Client: The target is the flagellar protein FliS from Caulobacterales, or possibly one domain of it. The site is a mostly helical surface with hydrophobic side chains among charged ones, and the binder is an antibody Fv.

Target: MTTTNARAFGAYAAARNLNQNPRDVLAAVHEELYRAIASAKSAHEAGALDQMCRHAARATQILMVLSTSLDFSSAGPDGAMLRRFYRSLLETITEASRRSIISPSYQKSLDLLQPFCKCLRGKE

Starting design: VH: QVHLQQSGAELMKPGASVKISCKASGYKDWFHPDEWVKQRPGHGLEWIGDIDMKFGYLNYNENFKGKATFTADSSSNTAYMQLSSLTSEDSAVYYCARDILDIFFYFDYWGQGTLVTVSA VL: DIVMTQSPSSLTVTAGEKVTMSCKSSQSLLFSFIGFYLLTWYQQIPGQPPKLLIYWGSFRASGVPDRFTGSGSGTDFTLTINSVQAEDLAVYYCQNPFYDGQTFGAGTKLELK

Co-folded model of the target and the binder:
Amino acid sequence: MTTTNARAFGAYAAARNLNQNPRDVLAAVHEELYRAIASAKSAHEAGALDQMCRHAARATQILMVLSTSLDFSSAGPDGAMLRRFYRSLLETITEASRRSIISPSYQKSLDLLQPFCKCLRGKE
Amino acid sequence: QVHLQQSGAELMKPGASVKISCKASGYKDWFHPDEWVKQRPGHGLEWIGDIDMKFGYLNYNENFKGKATFTADSSSNTAYMQLSSLTSEDSAVYYCARDILDIFFYFDYWGQGTLVTVSA
Amino acid sequence: DIVMTQSPSSLTVTAGEKVTMSCKSSQSLLFSFIGFYLLTWYQQIPGQPPKLLIYWGSFRASGVPDRFTGSGSGTDFTLTINSVQAEDLAVYYCQNPFYDGQTFGAGTKLELK
Repeated sequence: MTTTNARAFGAYAAARNLNQNPRDVLAAVHEELYRAIASAKSAHEAGALDQMCRHAARATQILMVLSTSLDFSSAGPDGAMLRRFYRSLLETITEASRRSIISPSYQKSLDLLQPFCKCLRGKE
Repeated sequence: QVHLQQSGAELMKPGASVKISCKASGYKDWFHPDEWVKQRPGHGLEWIGDIDMKFGYLNYNENFKGKATFTADSSSNTAYMQLSSLTSEDSAVYYCARDILDIFFYFDYWGQGTLVTVSA
Repeated sequence: DIVMTQSPSSLTVTAGEKVTMSCKSSQSLLFSFIGFYLLTWYQQIPGQPPKLLIYWGSFRASGVPDRFTGSGSGTDFTLTINSVQAEDLAVYYCQNPFYDGQTFGAGTKLELK
């Protein structure tokens, strides 16, 4: 791991310094992603487009961090699937936020993130 | 809101070809392929393959190479599957389906099915 | 290819009974980085297209009644209907979604007495 990747693992390093489980940190990140997408959907439904844009930007920021900070190559086939998942979500939220109608893709994204949140916490 | 409308039933003779259409309406995510599935009467489901309308990528189940050919018209949101050299084994209901996030290959939306009957 | 084996091939039950059916895969369906299973269940009512029922082992699709429960791990998966209703008469298929060949189980047909 080079010093250039140190920022990408900052949340992981902070969790270790605080004796936090790395999976719990990752779960919290996915929960924040879930909340950002849910808030973007709700703001879009309410016609609050400035709020929708802020929440969508937060969601895409989290997705970009996940896409760049995780070592997908060391996870084998699971890593490739996970990279595709985050890339697909990023494209989906970006496209949904650009439309005047409420995309069904908001809810689909939330439905797919729910297993991530549950399983990273070890409750499934 | 998302709807997949397939073309109507076809009665065909052995050796002929048939082309089935699948038109998507409602909200559509162009980043996901249209999937095709075969179901013979009294049999289960068999994946035929898919086409990505936006990028033109094609994937065929090995058992259907040479039998099925996929095309698409992205301007009309319509995917097509052509079945060639029809035999009685090709008599089935054919479904188009979509995975809205092309990640885990489960199908959120299904067309109503197109019955193809091949008889001598 | 991953082989999906469903059992039994058919079930006959009385309305209100609890039903379980099995799906076994020839390889583990674990998405180990996150910890869920890439197994999907479909319901097909006669004369209708398949309908998504359970995704990723245990998660109900939108609009699916809570009497439907998916469970299992590794290679062994179960679909449970806690109190069968008349509208549950269907064939139930499990699906392996892995990229090198999507495969379906042969199905379990549910009938009422």

Consultant: Every structure and binding outcome here is computed, not measured. Numbering runs sequentially along each chain. Binder residues are marked heavy-chain or light-chain, and each variant is built on, and compared with, the best design so far, called the template.

Client: Light-chain Phe31 touches target Asp78, Met81, Leu82 and Phe116. Light-chain Phe33 touches target Leu26, Leu70 and Leu82, with backbone hydrogen bonds to Arg23 and Asp78. How would binding shift with light-chain F31L+F33R?

Consultant: It is predicted to weaken, so the template stays. The variant cannot be placed reliably, but shrinking one ring and replacing another with a charge plausibly suits this oily patch poorly.

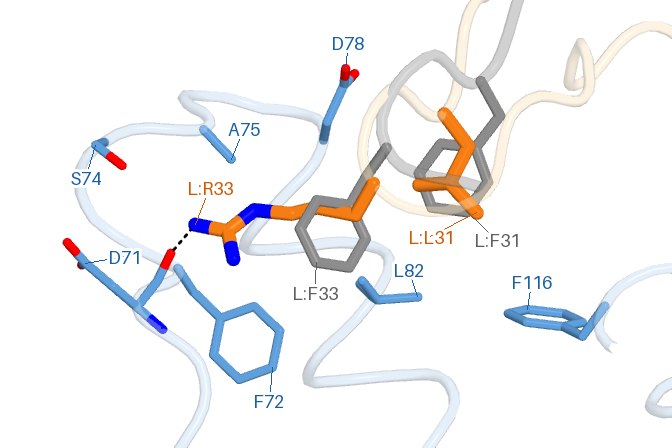
Light-chain F31L+F33R near target Asp78, Leu82 and Phe116, with old side chains gray, new ones orange and target residues blue. Here and below, any dashes link polar atoms that lie close in one sampled model; only those that persist from model to model count as bonds in the text.

Client: Heavy-chain Ile100 rests against target Lys108. If we introduced heavy-chain I100T + light-chain F31I, again replacing the ring beside target Met81, should we expect improvement?

Consultant: No, expect a decline. The new contacts are uncertain, though both mutations remove hydrophobic surface, which may loosen the fit.

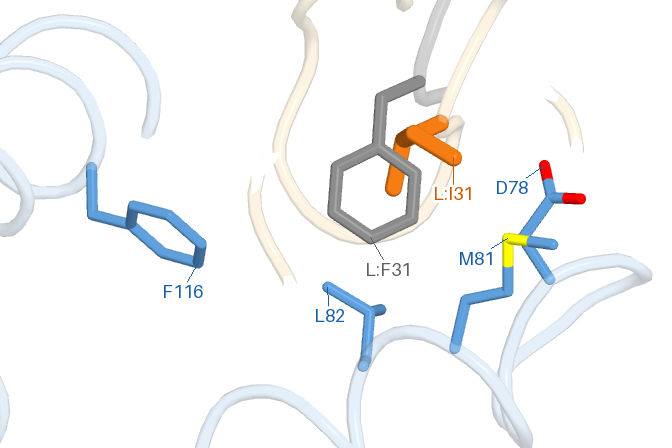
Light-chain F31I with target Asp78, Met81, Leu82 and Phe116.

Client: Light-chain Tyr55 hydrogen-bonds to the backbone of target Asp111, light-chain Ser58 has no stable contact, and light-chain Phe33 lies among the target leucines. Verdict on light-chain F33W+Y55R+S58G?

Consultant: Predicted to be detrimental. Without a dependable structure, the cause is open: tryptophan may be too bulky, arginine may not replace tyrosine's bond, or glycine may slacken the loop.

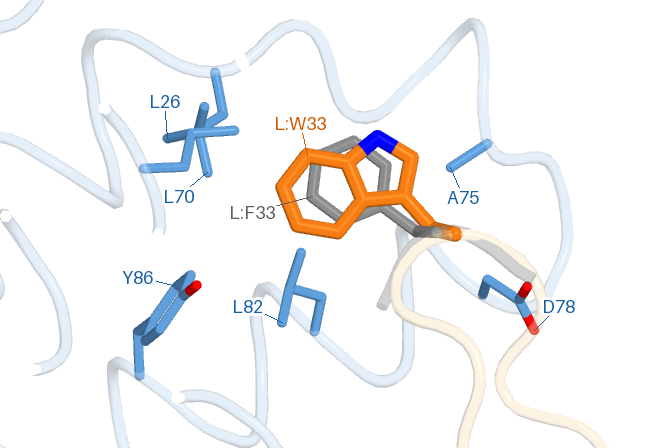
Light-chain F33W with target Leu26, Leu70, Leu82 and Tyr86.

Client: Heavy-chain Leu101 touches target Thr92, Lys108 and Leu112. Light-chain Ile34 touches target Phe116 and Leu120, and its backbone bonds to Arg23. How would binding shift with heavy-chain L101F + light-chain I34V?

Consultant: It is predicted to strengthen, and both mutations enter the template. Heavy-chain Phe101 keeps the old contacts and adds target Leu89 and Ser109. Light-chain Val34 loses target Leu120, and heavy-chain Ile103 loses target Ser88. The ring may fill the space between helices better, although its effect is not separated from valine's.

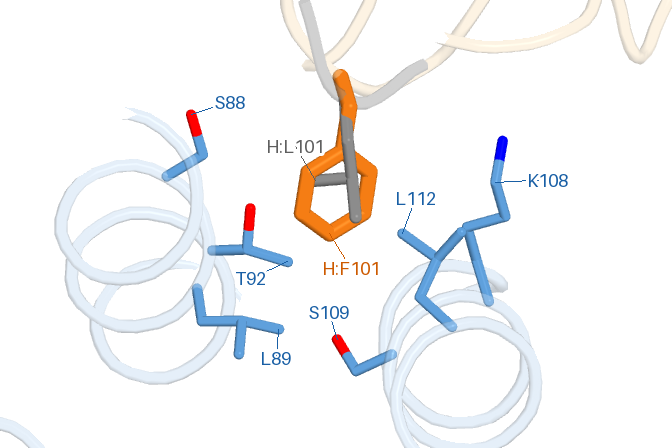
Heavy-chain L101F with target Leu89, Thr92, Lys108, Ser109 and Leu112.

Client: Light-chain Ser32 hydrogen-bonds to target Asp78 through both backbone and side chain. If we changed it and that new ring, with heavy-chain F101W + light-chain S32G, should the binder improve?

Consultant: No, expect a decline. Tryptophan trades target Ser109 for Ser88, and glycine keeps only the backbone bond. Heavy-chain Asp102 gains a salt bridge to target Arg84, but heavy-chain Asp99 loses one to target Lys108, and light-chain Phe59 leaves target Lys118. The missing hydroxyl or a shift around the larger ring could be responsible.

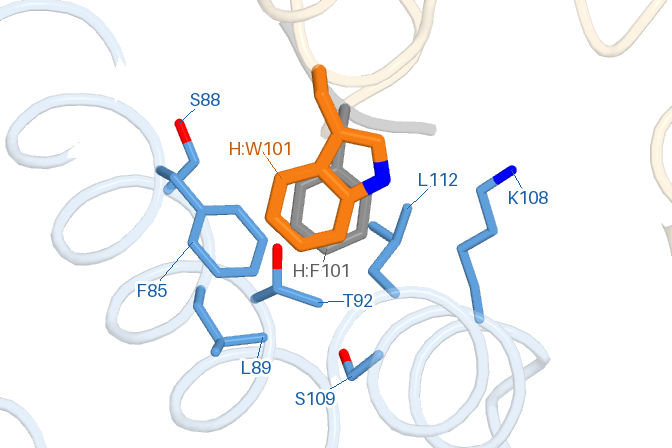
Heavy-chain F101W with target Ser88, Leu89, Thr92, Lys108 and Ser109.

Client: In this template, light-chain Phe33 touches target Leu82 and bonds to Arg23, while light-chain Tyr55 still bonds to target Asp111. Verdict on light-chain F33L+Y55F?

Consultant: Neutral in the prediction, so neither is kept. Leucine adds target Ala75 and Asp78, while phenylalanine, lacking a hydroxyl, gives up target Asp111 and touches Pro115. Neighboring contacts also reshuffle, and the gains and losses may cancel.

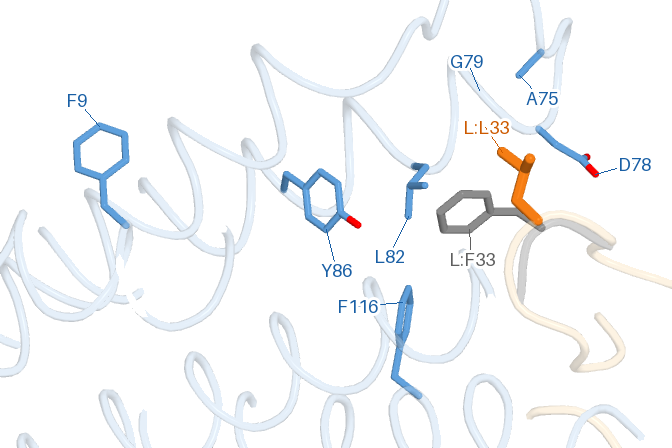
Light-chain F33L with target Ala75, Asp78 and Leu82.

Client: Light-chain Gly35 only grazes target Cys119, and light-chain Ser32 holds target Asp78. How would binding shift with light-chain S32Y+G35V?

Consultant: It is predicted to weaken sharply, with no trustworthy placement. Both mutations enlarge small residues in CDR-L1, so crowding or a distorted loop is a reasonable guess.

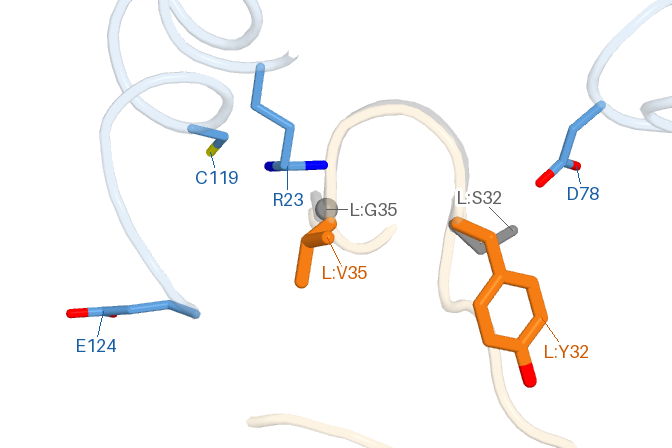
Light-chain S32Y+G35V with target Arg23, Asp78 and Cys119.

Client: Light-chain Phe59 lies against target Pro115 and Lys118. If we changed it and that same glycine, with light-chain G35F+F59Y, should we expect improvement?

Consultant: No, expect a steep decline. The contacts are unresolved, but both variants replacing this glycine fare badly. The loop may need its small size or backbone freedom, though neither variant isolates it.

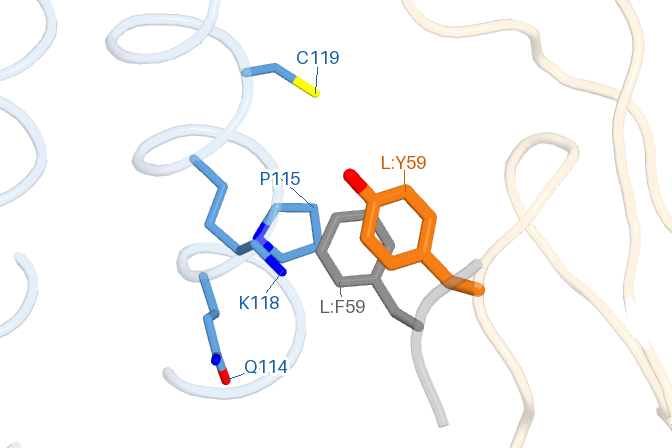
Light-chain F59Y with target Gln114, Pro115, Lys118 and Cys119.

Client: Light-chain Phe31 covers target Asp78, Met81 and Leu82, sharing Leu82 with light-chain Phe33. Verdict on light-chain F31V+F33I?

Consultant: Detrimental, as modelled. Valine retains only target Met81, and isoleucine adds target Ala75 but loses the Arg23 bond. Some hydrophobic contacts appear elsewhere, while heavy-chain Phe101 loses target Lys108. Valine is probably too short to stand in for the ring, but either mutation could contribute.

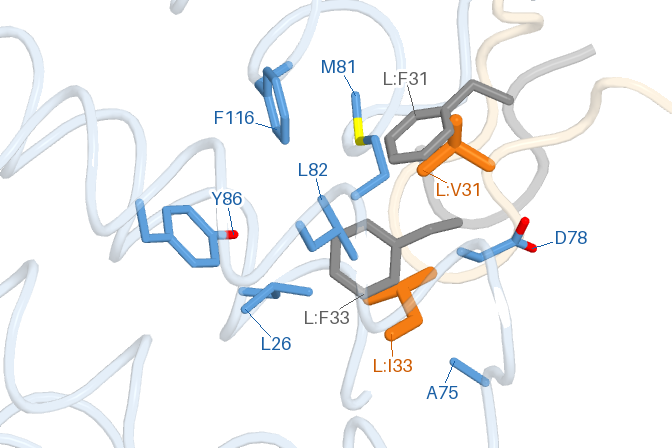
Light-chain F31V+F33I with target Ala75, Asp78, Met81 and Leu82.

Client: Heavy-chain Tyr27 meets target Ile101, Ser103 and Pro104, and light-chain Leu38 meets target Met81. How would binding shift with heavy-chain Y27M + light-chain L38D?

Consultant: It is expected to weaken. Neither new residue keeps a consistent contact. Flexible methionine may be a poor substitute for a flat ring, and charged aspartate a poor partner for the target's methionine.

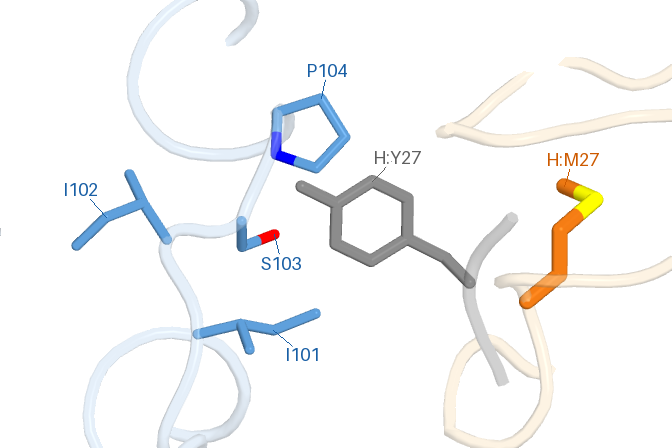
Heavy-chain Y27M with target Ile101, Ser103 and Pro104.

Client: Heavy-chain Asp29 brushes target Arg99, and heavy-chain Ile100 brushes target Ser105 and Lys108. Light-chain Val34 touches target Phe116 and bonds to Arg23. Should heavy-chain D29W+I100W + light-chain V34F improve the binder?

Consultant: No, expect a large decline. No reliable arrangement emerges to explain it, but three added aromatic side chains may be more than the interface can accommodate.

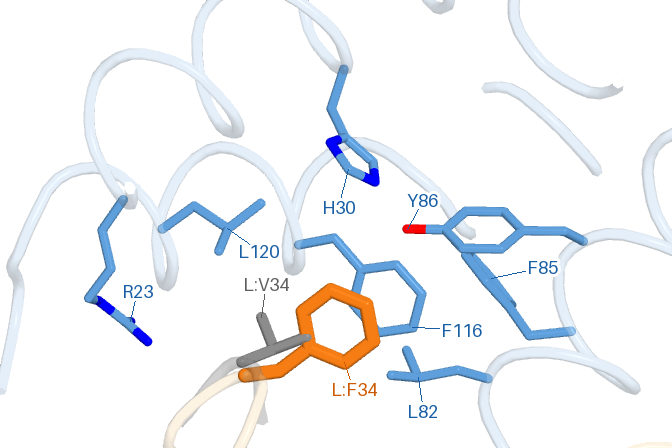
Light-chain V34F with target Arg23, Leu82, Phe116 and Leu120.

Client: Heavy-chain Tyr106 sits against target Lys108 and Leu112, while light-chain Ala61 makes no lasting contact. Verdict on heavy-chain Y106W + light-chain A61Y?

Consultant: Predicted to be beneficial, so this becomes the template. Tryptophan keeps the same partners, the new tyrosine just reaches target Asp111, and light-chain Val34 picks up target Leu120. The broader ring may cover its partners more fully, but the contacts change too little to settle the cause.

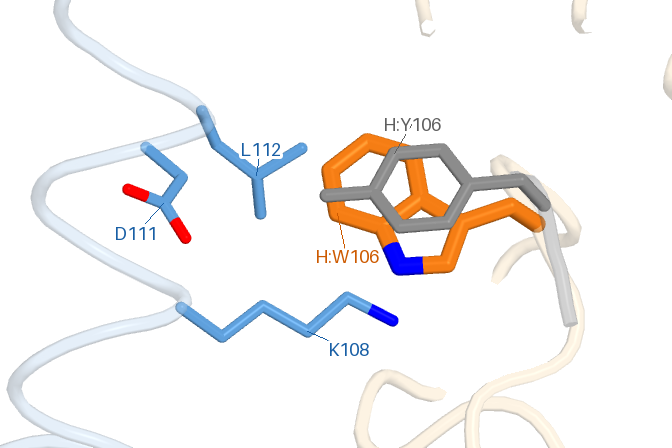
Heavy-chain Y106W with target Lys108, Asp111 and Leu112.

Client: Heavy-chain Lys28 skims target Arg99, light-chain Phe33 still meets target Arg23 and Leu82, and light-chain Trp56 touches target Leu112 and Pro115. How would binding shift with heavy-chain K28T + light-chain F33L+W56L?

Consultant: It is predicted to strengthen, and all three are carried forward. Light-chain Leu33 adds contacts with target Ala75 and Asp78, including a backbone bond to Asp78. Heavy-chain Thr28 has no regular partner, light-chain Leu56 keeps only target Pro115, and light-chain Phe59 loses target Gln114. Leucine may seat CDR-L1 better, and removing lysine may ease repulsion from target Arg99. Since light-chain F33L also appears in a neutral variant, it cannot simply take the credit.

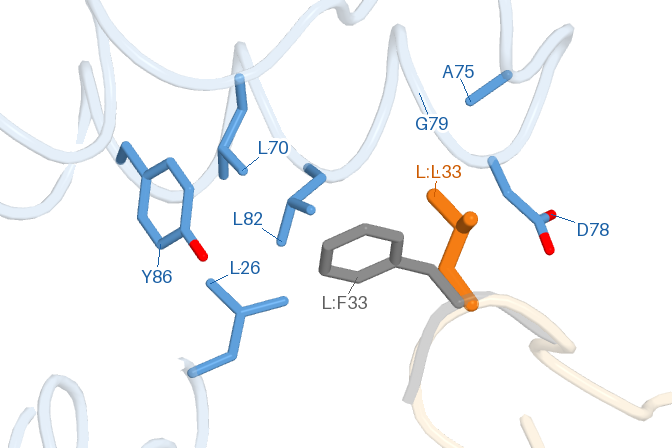
Light-chain F33L with target Leu26, Leu70, Ala75, Asp78 and Leu82.

Client: Light-chain Phe98 now has no persistent contact, and light-chain Phe31 still spans target Asp78, Met81 and Leu82. If we introduced light-chain F31L+F98R, should we expect improvement?

Consultant: No, expect a severe decline. Arginine forms a salt bridge with target Asp78, but leucine loses target Met81 and Leu82. Other losses include the side-chain bond from light-chain Ser32 to target Asp78 and the bridge from heavy-chain Asp99 to target Lys108. The new charge pair apparently cannot compensate.

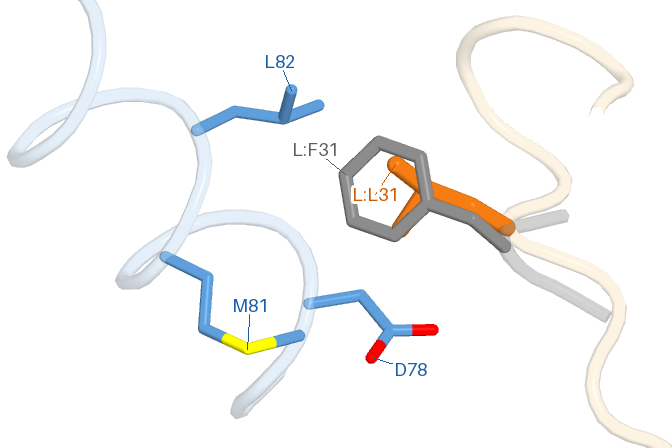
Light-chain F31L with target Asp78, Met81 and Leu82.

Client: Heavy-chain Ile103 touches target Phe85. Verdict on heavy-chain I103F + light-chain F31L, replacing that same light-chain ring?

Consultant: Strongly detrimental, by prediction. Heavy-chain Phe103 adds target Met81 and Arg84, but light-chain Leu31 again keeps only target Asp78, and heavy-chain Phe105 loses target Met81. The packing around that methionine may suffer from both mutations.

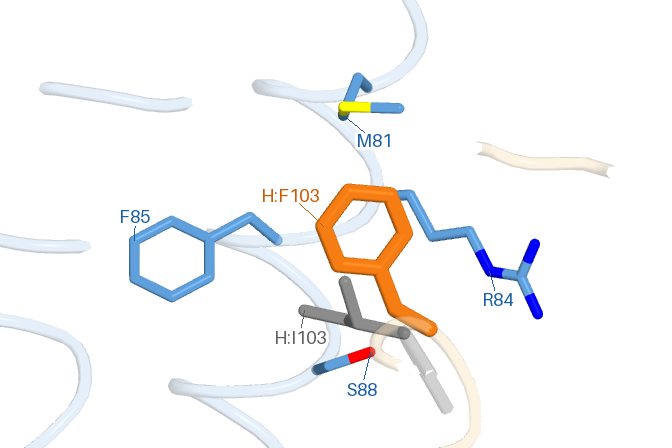
Heavy-chain I103F with target Met81, Arg84, Phe85 and Ser88.

Client: Which design comes out best overall?

Consultant: The one carrying heavy-chain K28T+L101F+Y106W and light-chain F33L+I34V+W56L+A61Y. It is predicted to bind far better than the start, with a confidently modelled interface.

Final design: VH: QVHLQQSGAELMKPGASVKISCKASGYTDWFHPDEWVKQRPGHGLEWIGDIDMKFGYLNYNENFKGKATFTADSSSNTAYMQLSSLTSEDSAVYYCARDIFDIFFWFDYWGQGTLVTVSA VL: DIVMTQSPSSLTVTAGEKVTMSCKSSQSLLFSLVGFYLLTWYQQIPGQPPKLLIYLGSFRYSGVPDRFTGSGSGTDFTLTINSVQAEDLAVYYCQNPFYDGQTFGAGTKLELK

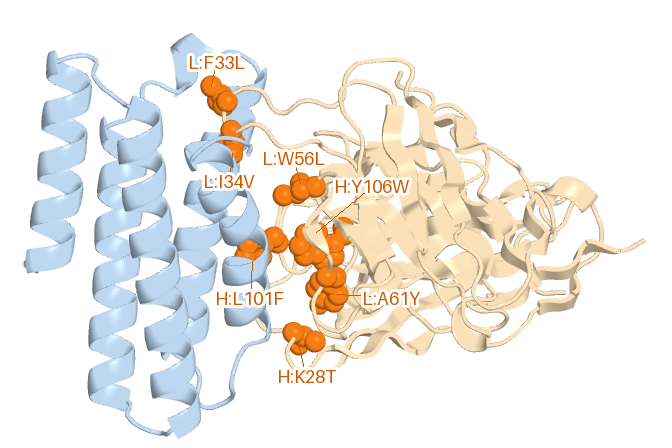
The whole final complex, with the target pale blue, the binder pale orange and side chains that differ from the start as orange spheres.

Client: So what does this target want from a binder?

Consultant: The predictions favor closely fitted hydrophobic side chains with polar anchors around them. In CDR-H3, that means heavy-chain Phe101 among target Leu89, Thr92 and Leu112, heavy-chain Trp106 over target Lys108 and Leu112, and acidic heavy-chain Asp99 and Asp108 paired with target Lys108. Aromatic heavy-chain Tyr27 covers the region around target Pro104.

In CDR-L1, they favor the ring of light-chain Phe31 across target Met81 and Leu82, the hydroxyl of light-chain Ser32 at target Asp78, and modest aliphatic residues, light-chain Leu33 and Val34, whose backbones bond to target Arg23. Nearby, light-chain Leu38 and Tyr55 supply a nonpolar contact with target Met81 and a hydrogen bond to target Asp111.

They disfavor shrinking light-chain Phe31, putting bulky residues at light-chain positions 32, 34 and 35, and placing charges at light-chain positions 33 and 38. Every variant combines mutations, so these preferences for individual positions remain inferences.